Designing a nanobody against a Methanobrevibacter sigma-70 region 4 domain protein

This site asks a binder to cover nonpolar side chains while accommodating the charges beside them. The target, an RNA polymerase sigma-70 region 4 domain-containing protein from Methanobrevibacter sp., presents Y3, I6, L70 and I73 on helices that also carry K5, K67 and D71, with a loop at S10 to L12 and the terminal E74 and T75 nearby. All structures and binding effects described here are computed, not measured.

Target sequence: MEYRKILINSGLSVFEMSDLIDSWIFSERDRFLLKRILLDSISYEKVSEEIGLSVRQTKRAAIKGMKILLDHIET

Starting nanobody: QVQLVESGGGLVQPGGSLRLSCAASGFTFIVYSFNWYRQVPGQGLEWVTSIKVLGKTTYADSVKGRFTVSRDNPKSTVSLQMNSLKPEDTGVYYCMAQHLRFGEIQHWGQGTQVTVSS

Computed backbone of the complex, before any changes:
Amino acid sequence: MEYRKILINSGLSVFEMSDLIDSWIFSERDRFLLKRILLDSISYEKVSEEIGLSVRQTKRAAIKGMKILLDHIET
Amino acid sequence: QVQLVESGGGLVQPGGSLRLSCAASGFTFIVYSFNWYRQVPGQGLEWVTSIKVLGKTTYADSVKGRFTVSRDNPKSTVSLQMNSLKPEDTGVYYCMAQHLRFGEIQHWGQGTQVTVSS
Repeated sequence: MEYRKILINSGLSVFEMSDLIDSWIFSERDRFLLKRILLDSISYEKVSEEIGLSVRQTKRAAIKGMKILLDHIET
Repeated sequence: QVQLVESGGGLVQPGGSLRLSCAASGFTFIVYSFNWYRQVPGQGLEWVTSIKVLGKTTYADSVKGRFTVSRDNPKSTVSLQMNSLKPEDTGVYYCMAQHLRFGEIQHWGQGTQVTVSS
């Protein structure tokens, strides 16, 4: 929950966020998931349908990815 | 207006405990790490502990095992639990917030006095 809020409020532009995702997230599924959640503001429920996972699995994958992103921006 | 307000300081006997609080307002709390510093009489400003945006904590060797820092994001507060206090812990304790990306963006509180004396 907090991870998404931190990233959205971190001062990253859309381009910086997209570049960060492409640079550090290597799974095509997880790149898609994170771009939908962080850039397109699509709900976990909708994204879970798009990728064929449960909502819980989608949230877990999103949190894992967002932690990776935060590790690369925190000074 | 940006504000950090420390509270909870006071006079305590050696071996005692105090809990300091740092209340934040006027900025986006969740994108800041927080630090406690202390001004000890006759010495410069000394780093005590830090808590990162995701909650990772670090401590100066002199306080490790005795002090515990925590953050409460919904309440926009940081706490410092100080146990087994010693006379050398006496000083003015300051809370400092640092932006996770722009480290030059820092906010400081006014400080709260802690006195450990028999």

Numbering runs sequentially along each chain, without an antibody numbering scheme. Initially, the binder's CDR1 loop lies against target K5, I6 and N9, CDR2 against Y3, I6, L70 and E74, and CDR3 against the S10 loop and I73 to T75. Each candidate carries one or two binder mutations and is compared with the parent, the best design so far.

Candidate 1. L100->R with R101->K, both in CDR3, is predicted to impair binding severely. In the parent, L100 rests against target S10, I73 and E74 and makes backbone hydrogen bonds with T75, while R101 hydrogen-bonds to the S10 and G11 backbone and forms a salt bridge with E16. The candidate cannot be placed reliably. Charge may be unwelcome beside I73, but the two mutations cannot be separated.

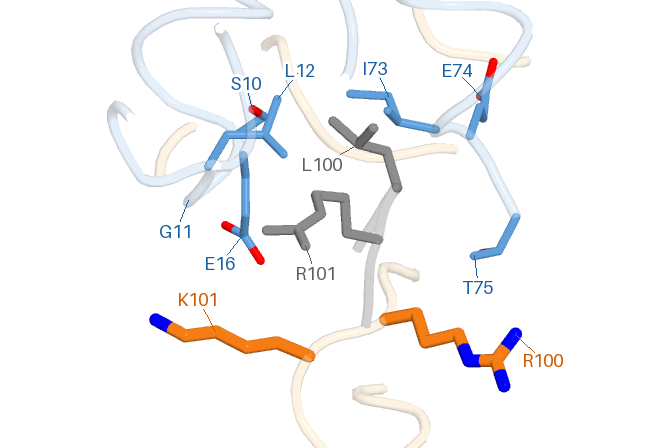
L100->R and R101->K, overlaid on the parent's pose near target S10, E16 and I73, with old side chains gray, new ones orange and target residues blue. The close-ups each come from a single predicted structure, whose polar contacts are dashed; only those that persist from model to model count as bonds in the text.

Candidate 2. L54->V with R101->L leaves predicted binding about the same. In CDR2, valine keeps leucine's contacts with target Y3 and L70. L101 gives up arginine's hydrogen bonds and salt bridge but still covers target S10, L12 and I73, while binder L100 loses its E74 contact and a T75 hydrogen bond. Arginine's polar interactions appear replaceable.

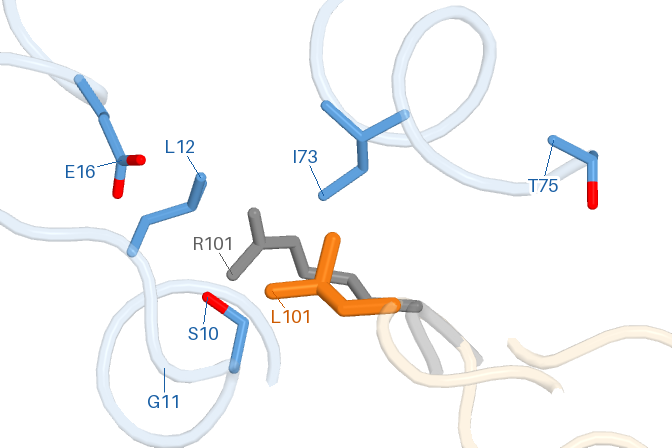
R101->L beside target S10, G11, L12, E16 and I73.

Candidate 3. With H99->Q in CDR3, the modelled interaction gets much weaker. Histidine only grazes target S10 and T75, yet the glutamine variant has no dependable binding geometry. Such light contacts do not explain the loss; perhaps H99 supports the shape of its loop.

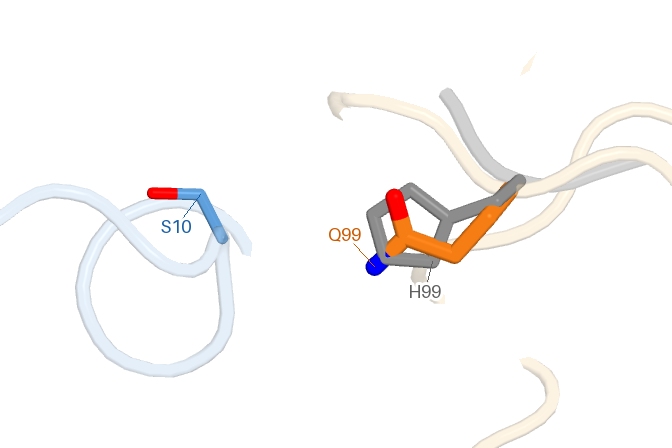
H99->Q beside target S10.

Candidate 4. L54->M performs much like the parent in silico. Methionine retains target Y3 and L70 and also reaches K67, and binder framework residue N73 gains a hydrogen bond to target E2. Another nonpolar chain seems to fit here, without profiting from its extra reach.

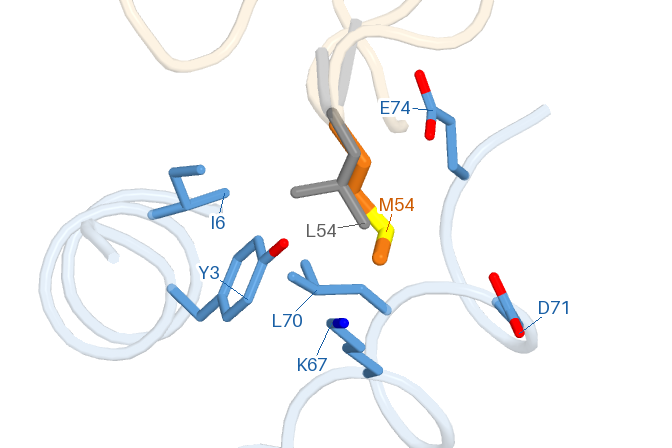
L54->M among target Y3, K67 and L70.

Candidate 5. T28->I in CDR1 makes little difference to predicted binding. Threonine brushes target N9, and isoleucine settles more fully against it. Covering a polar residue with hydrocarbon may offer little reward.

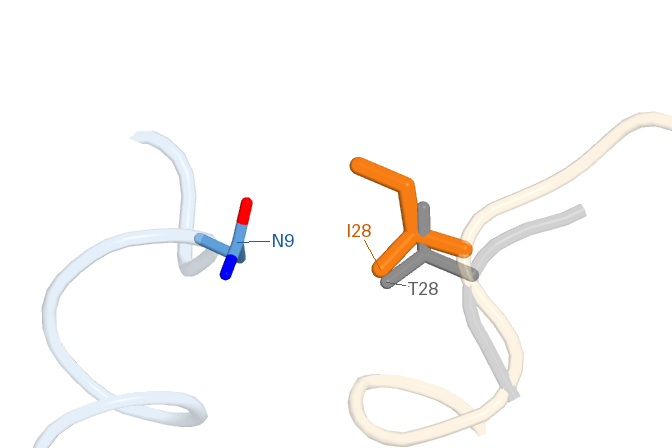
T28->I beside target N9.

Candidate 6. R101->I with E104->G leaves the modelled interaction essentially unchanged. I101 keeps target S10, L12 and I73 without arginine's polar bonds, and neither residue at CDR3 position 104 engages the target steadily. Binder N73 gains the E2 hydrogen bond, while L100 loses one to T75. Again, the E16 salt bridge looks dispensable.

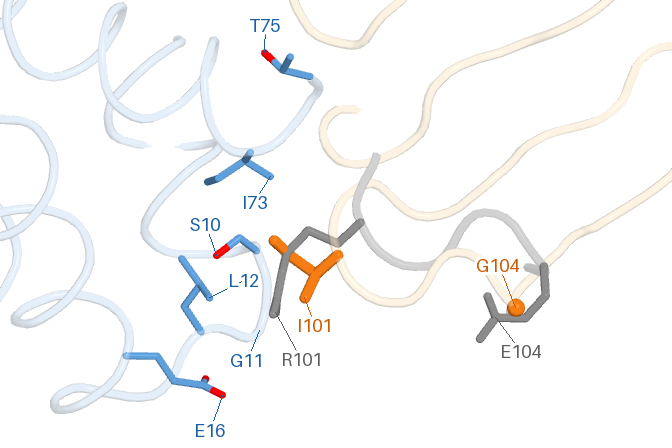
R101->I and E104->G, with target S10, L12, E16 and I73.

Candidate 7. G55->E with R101->V is predicted to improve binding, and this becomes the parent. CDR2 position 55 has no lasting contact before or after, and V101 keeps only target S10 and L12. Binder F102 now meets target G11 and binder N73 bonds to E2, while K52 and L100 each lose a hydrogen bond to target T75. CDR3 may sit more comfortably, but neither mutation can be credited alone.

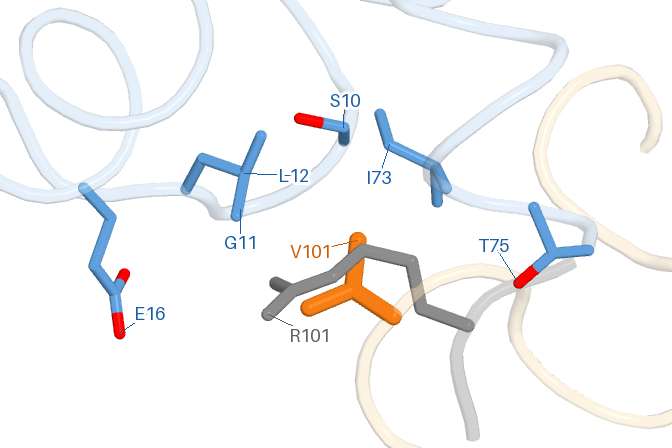
R101->V near target S10, G11, L12 and E16.

Candidate 8. V101->I has no appreciable effect in silico. The longer side chain adds target I73 to valine's contacts with S10 and L12. Either branched residue seems adequate, and the parent keeps valine.

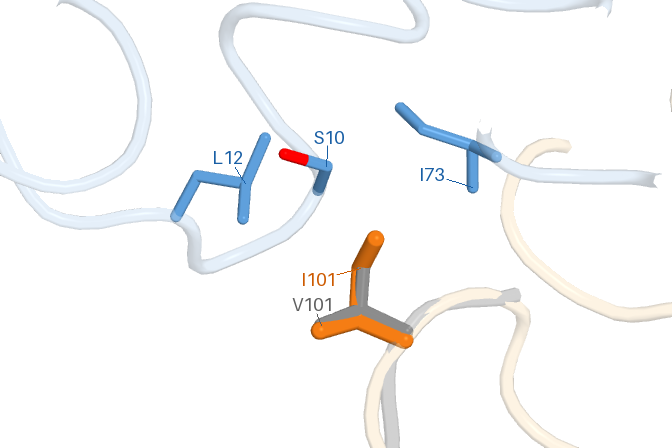
V101->I beside target S10, L12 and I73.

Candidate 9. I30->V in CDR1 is predicted to destabilize the complex. Isoleucine spans target K5 and I6, whereas valine reaches only I6. The missing carbon probably matters because it lies against the hydrocarbon portion of the lysine side chain.

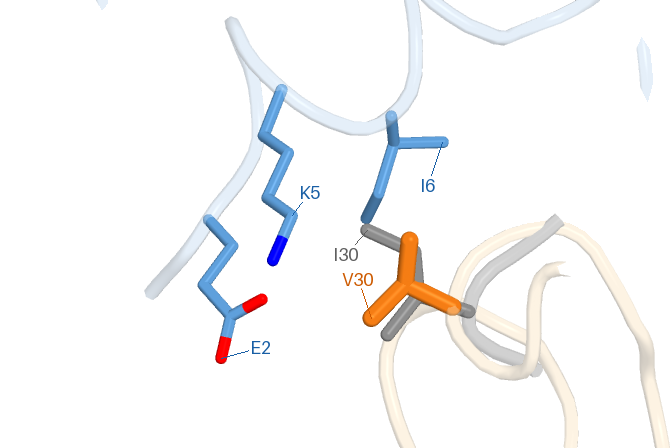
I30->V near target E2, K5 and I6.

Candidate 10. F102->E in CDR3 leaves predicted binding roughly level. The ring lies against target G11, while glutamate finds no steady partner. That contact appears optional, at least when the replacement is comfortable in water.

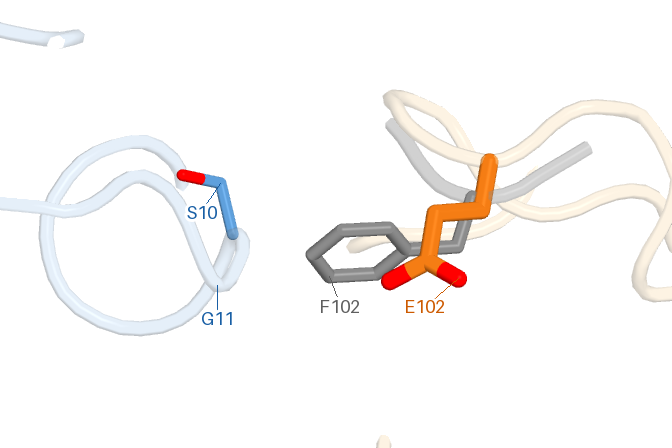
F102->E near target S10 and G11.

Candidate 11. L100->G underperforms badly in silico. Leucine contacts target I73 and E74 in the parent, and with glycine no trustworthy complex emerges. Removing the side chain probably both uncovers nonpolar surface and loosens CDR3.

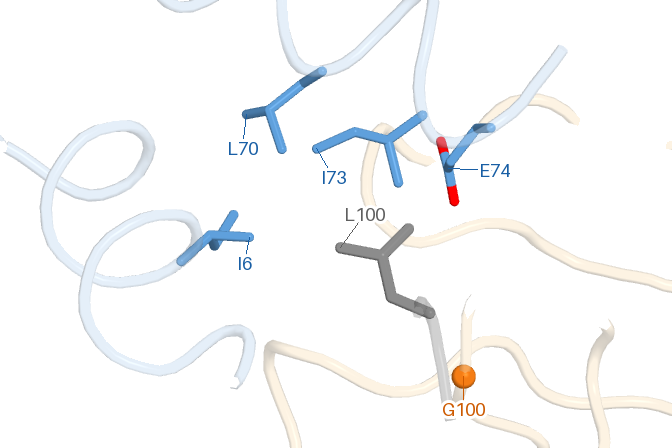
L100->G, overlaid on the parent's pose near target I6, L70, I73 and E74.

Candidate 12. L100->A with F102->H is predicted to impair binding greatly. The parent uses these positions to touch target I73, E74 and G11, but this candidate's placement is uncertain. Given the glycine result, lost bulk at 100 is the likelier cause, although histidine may contribute.

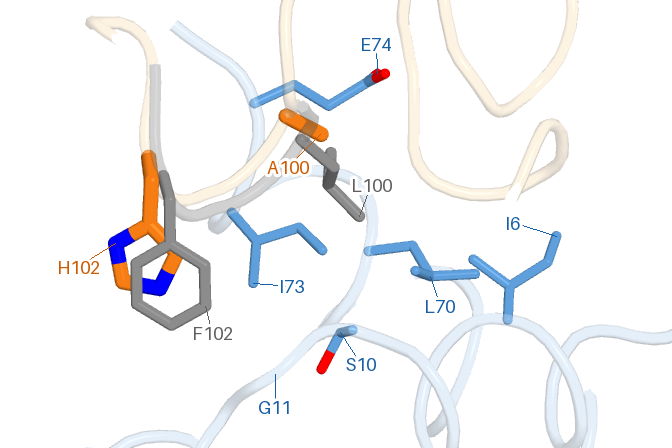
L100->A and F102->H near target G11, I73 and E74.

Candidate 13. With V53->I and L54->R in CDR2, the modelled interaction becomes far weaker. Parental V53 touches target I6 and E74 and hydrogen-bonds to E74 through its backbone, while L54 covers Y3 and L70. No convincing arrangement survives. Isoleucine could crowd the backbone bond, or arginine could suit the nonpolar patch poorly.

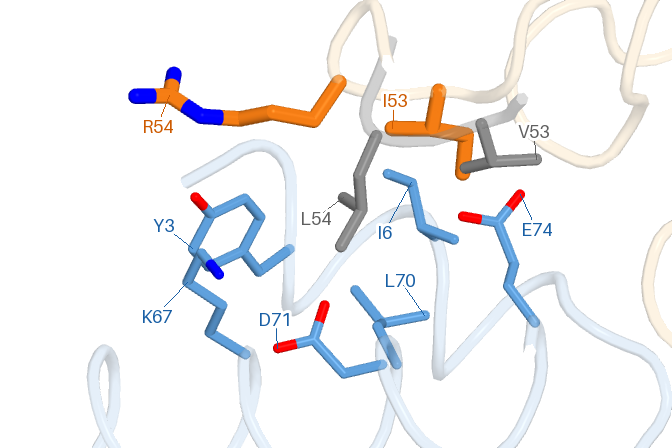
V53->I and L54->R, overlaid on the parent's pose near target Y3, I6, L70 and E74.

Candidate 14. L100->F is predicted to stabilize the complex and is carried forward. Phenylalanine keeps leucine's contacts with target I73 and E74 and adds I6, S10 and L70, although binder N73 loses its E2 hydrogen bond. The ring bridges both helices, suggesting that leucine underfills this nonpolar space.

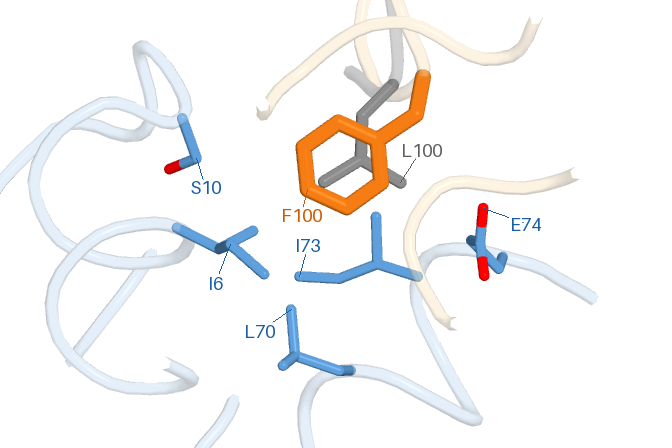
L100->F among target I6, S10, L70, I73 and E74.

Candidate 15. L54->A with F100->V underperforms the new parent by a wide margin in silico. A54 keeps target Y3 but loses L70 and the backbone hydrogen bond that L54 now makes to E74. V100 retains only target I73 and E74. Both mutations withdraw from L70, which plausibly explains the loss, though their shares are unknown.

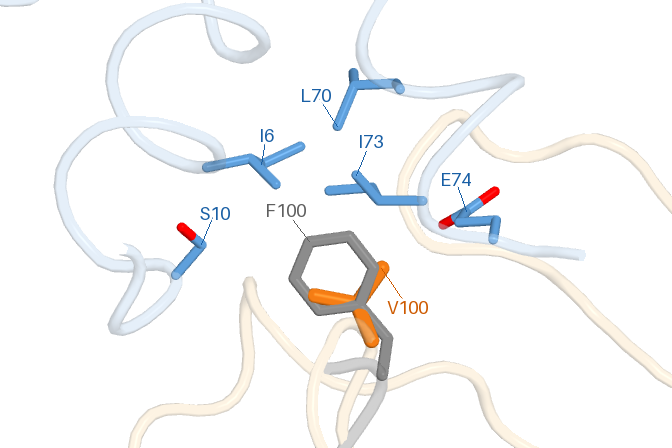
F100->V near target I6, S10, L70, I73 and E74.

Candidate 16. F102->L is predicted to impair binding. Leucine loses the ring's contact with target G11, but so does glutamate, which is tolerated in an earlier parent. Contacts alone therefore do not explain this result; an exposed nonpolar chain without a partner may be less favorable than a charged one.

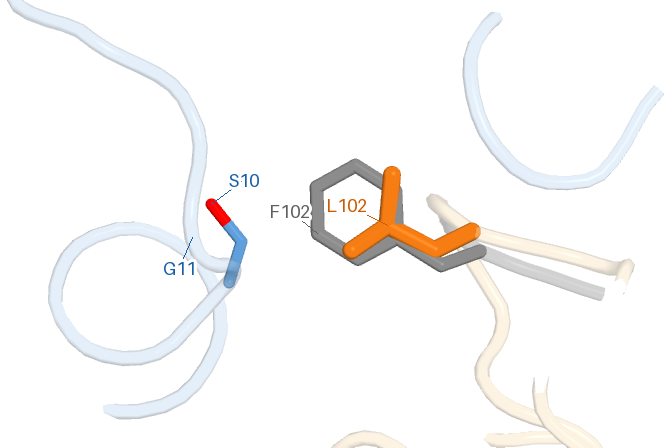
F102->L near target S10 and G11.

Candidate 17. T28->I with K56->R outperforms the parent in silico and is kept. I28 again settles against target N9. In CDR2, K56 has no steady contact, whereas R56 forms a salt bridge with target D71, despite the like charge of K67 nearby. Binder F100 loses its E74 contact. The earlier neutral result for T28->I points toward arginine, but K56->R is never tested alone.

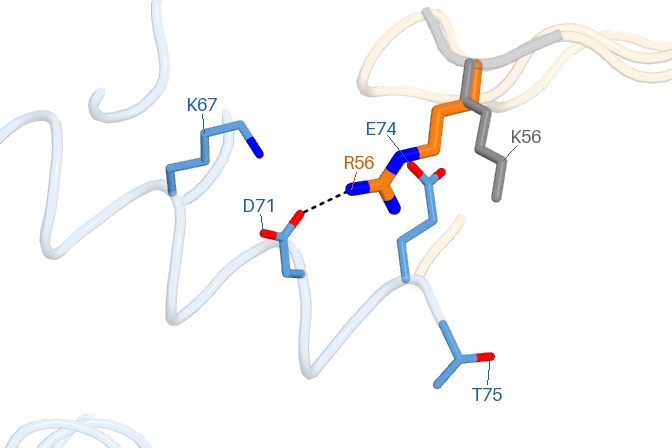
K56->R near target K67, D71 and E74.

Candidate 17 is the best design overall, carrying T28->I, G55->E, K56->R, L100->F and R101->V. Its predicted binding is far better than the starting nanobody's, with moderate confidence in the modelled interface, where binder E55 also touches target M1.

Final nanobody: QVQLVESGGGLVQPGGSLRLSCAASGFIFIVYSFNWYRQVPGQGLEWVTSIKVLERTTYADSVKGRFTVSRDNPKSTVSLQMNSLKPEDTGVYYCMAQHFVFGEIQHWGQGTQVTVSS

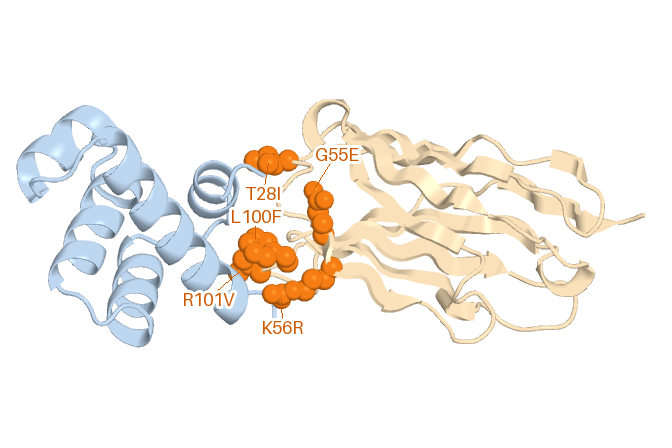
The whole final complex, with the target pale blue, the binder pale orange and side chains that differ from the start as orange spheres.

The predictions favor a binder that fills the nonpolar surface around target I6, L70 and I73, with phenylalanine at binder position 100 the best residue tried. Position 54 accepts leucine, methionine or valine against target Y3 and L70, and position 30 prefers isoleucine to valine, apparently to reach K5. Binder V31 and V53 also cover target I6, while the backbone at 53 and 54 hydrogen-bonds to E74.

Around this core, the models favor keeping H99, accept a branched nonpolar residue at 101 beside target S10, and suggest arginine at 56 opposite D71. They argue against valine at 30, leucine at 102 and, above all, small or positively charged residues at 100 or 54, although most of that last evidence comes from paired mutations.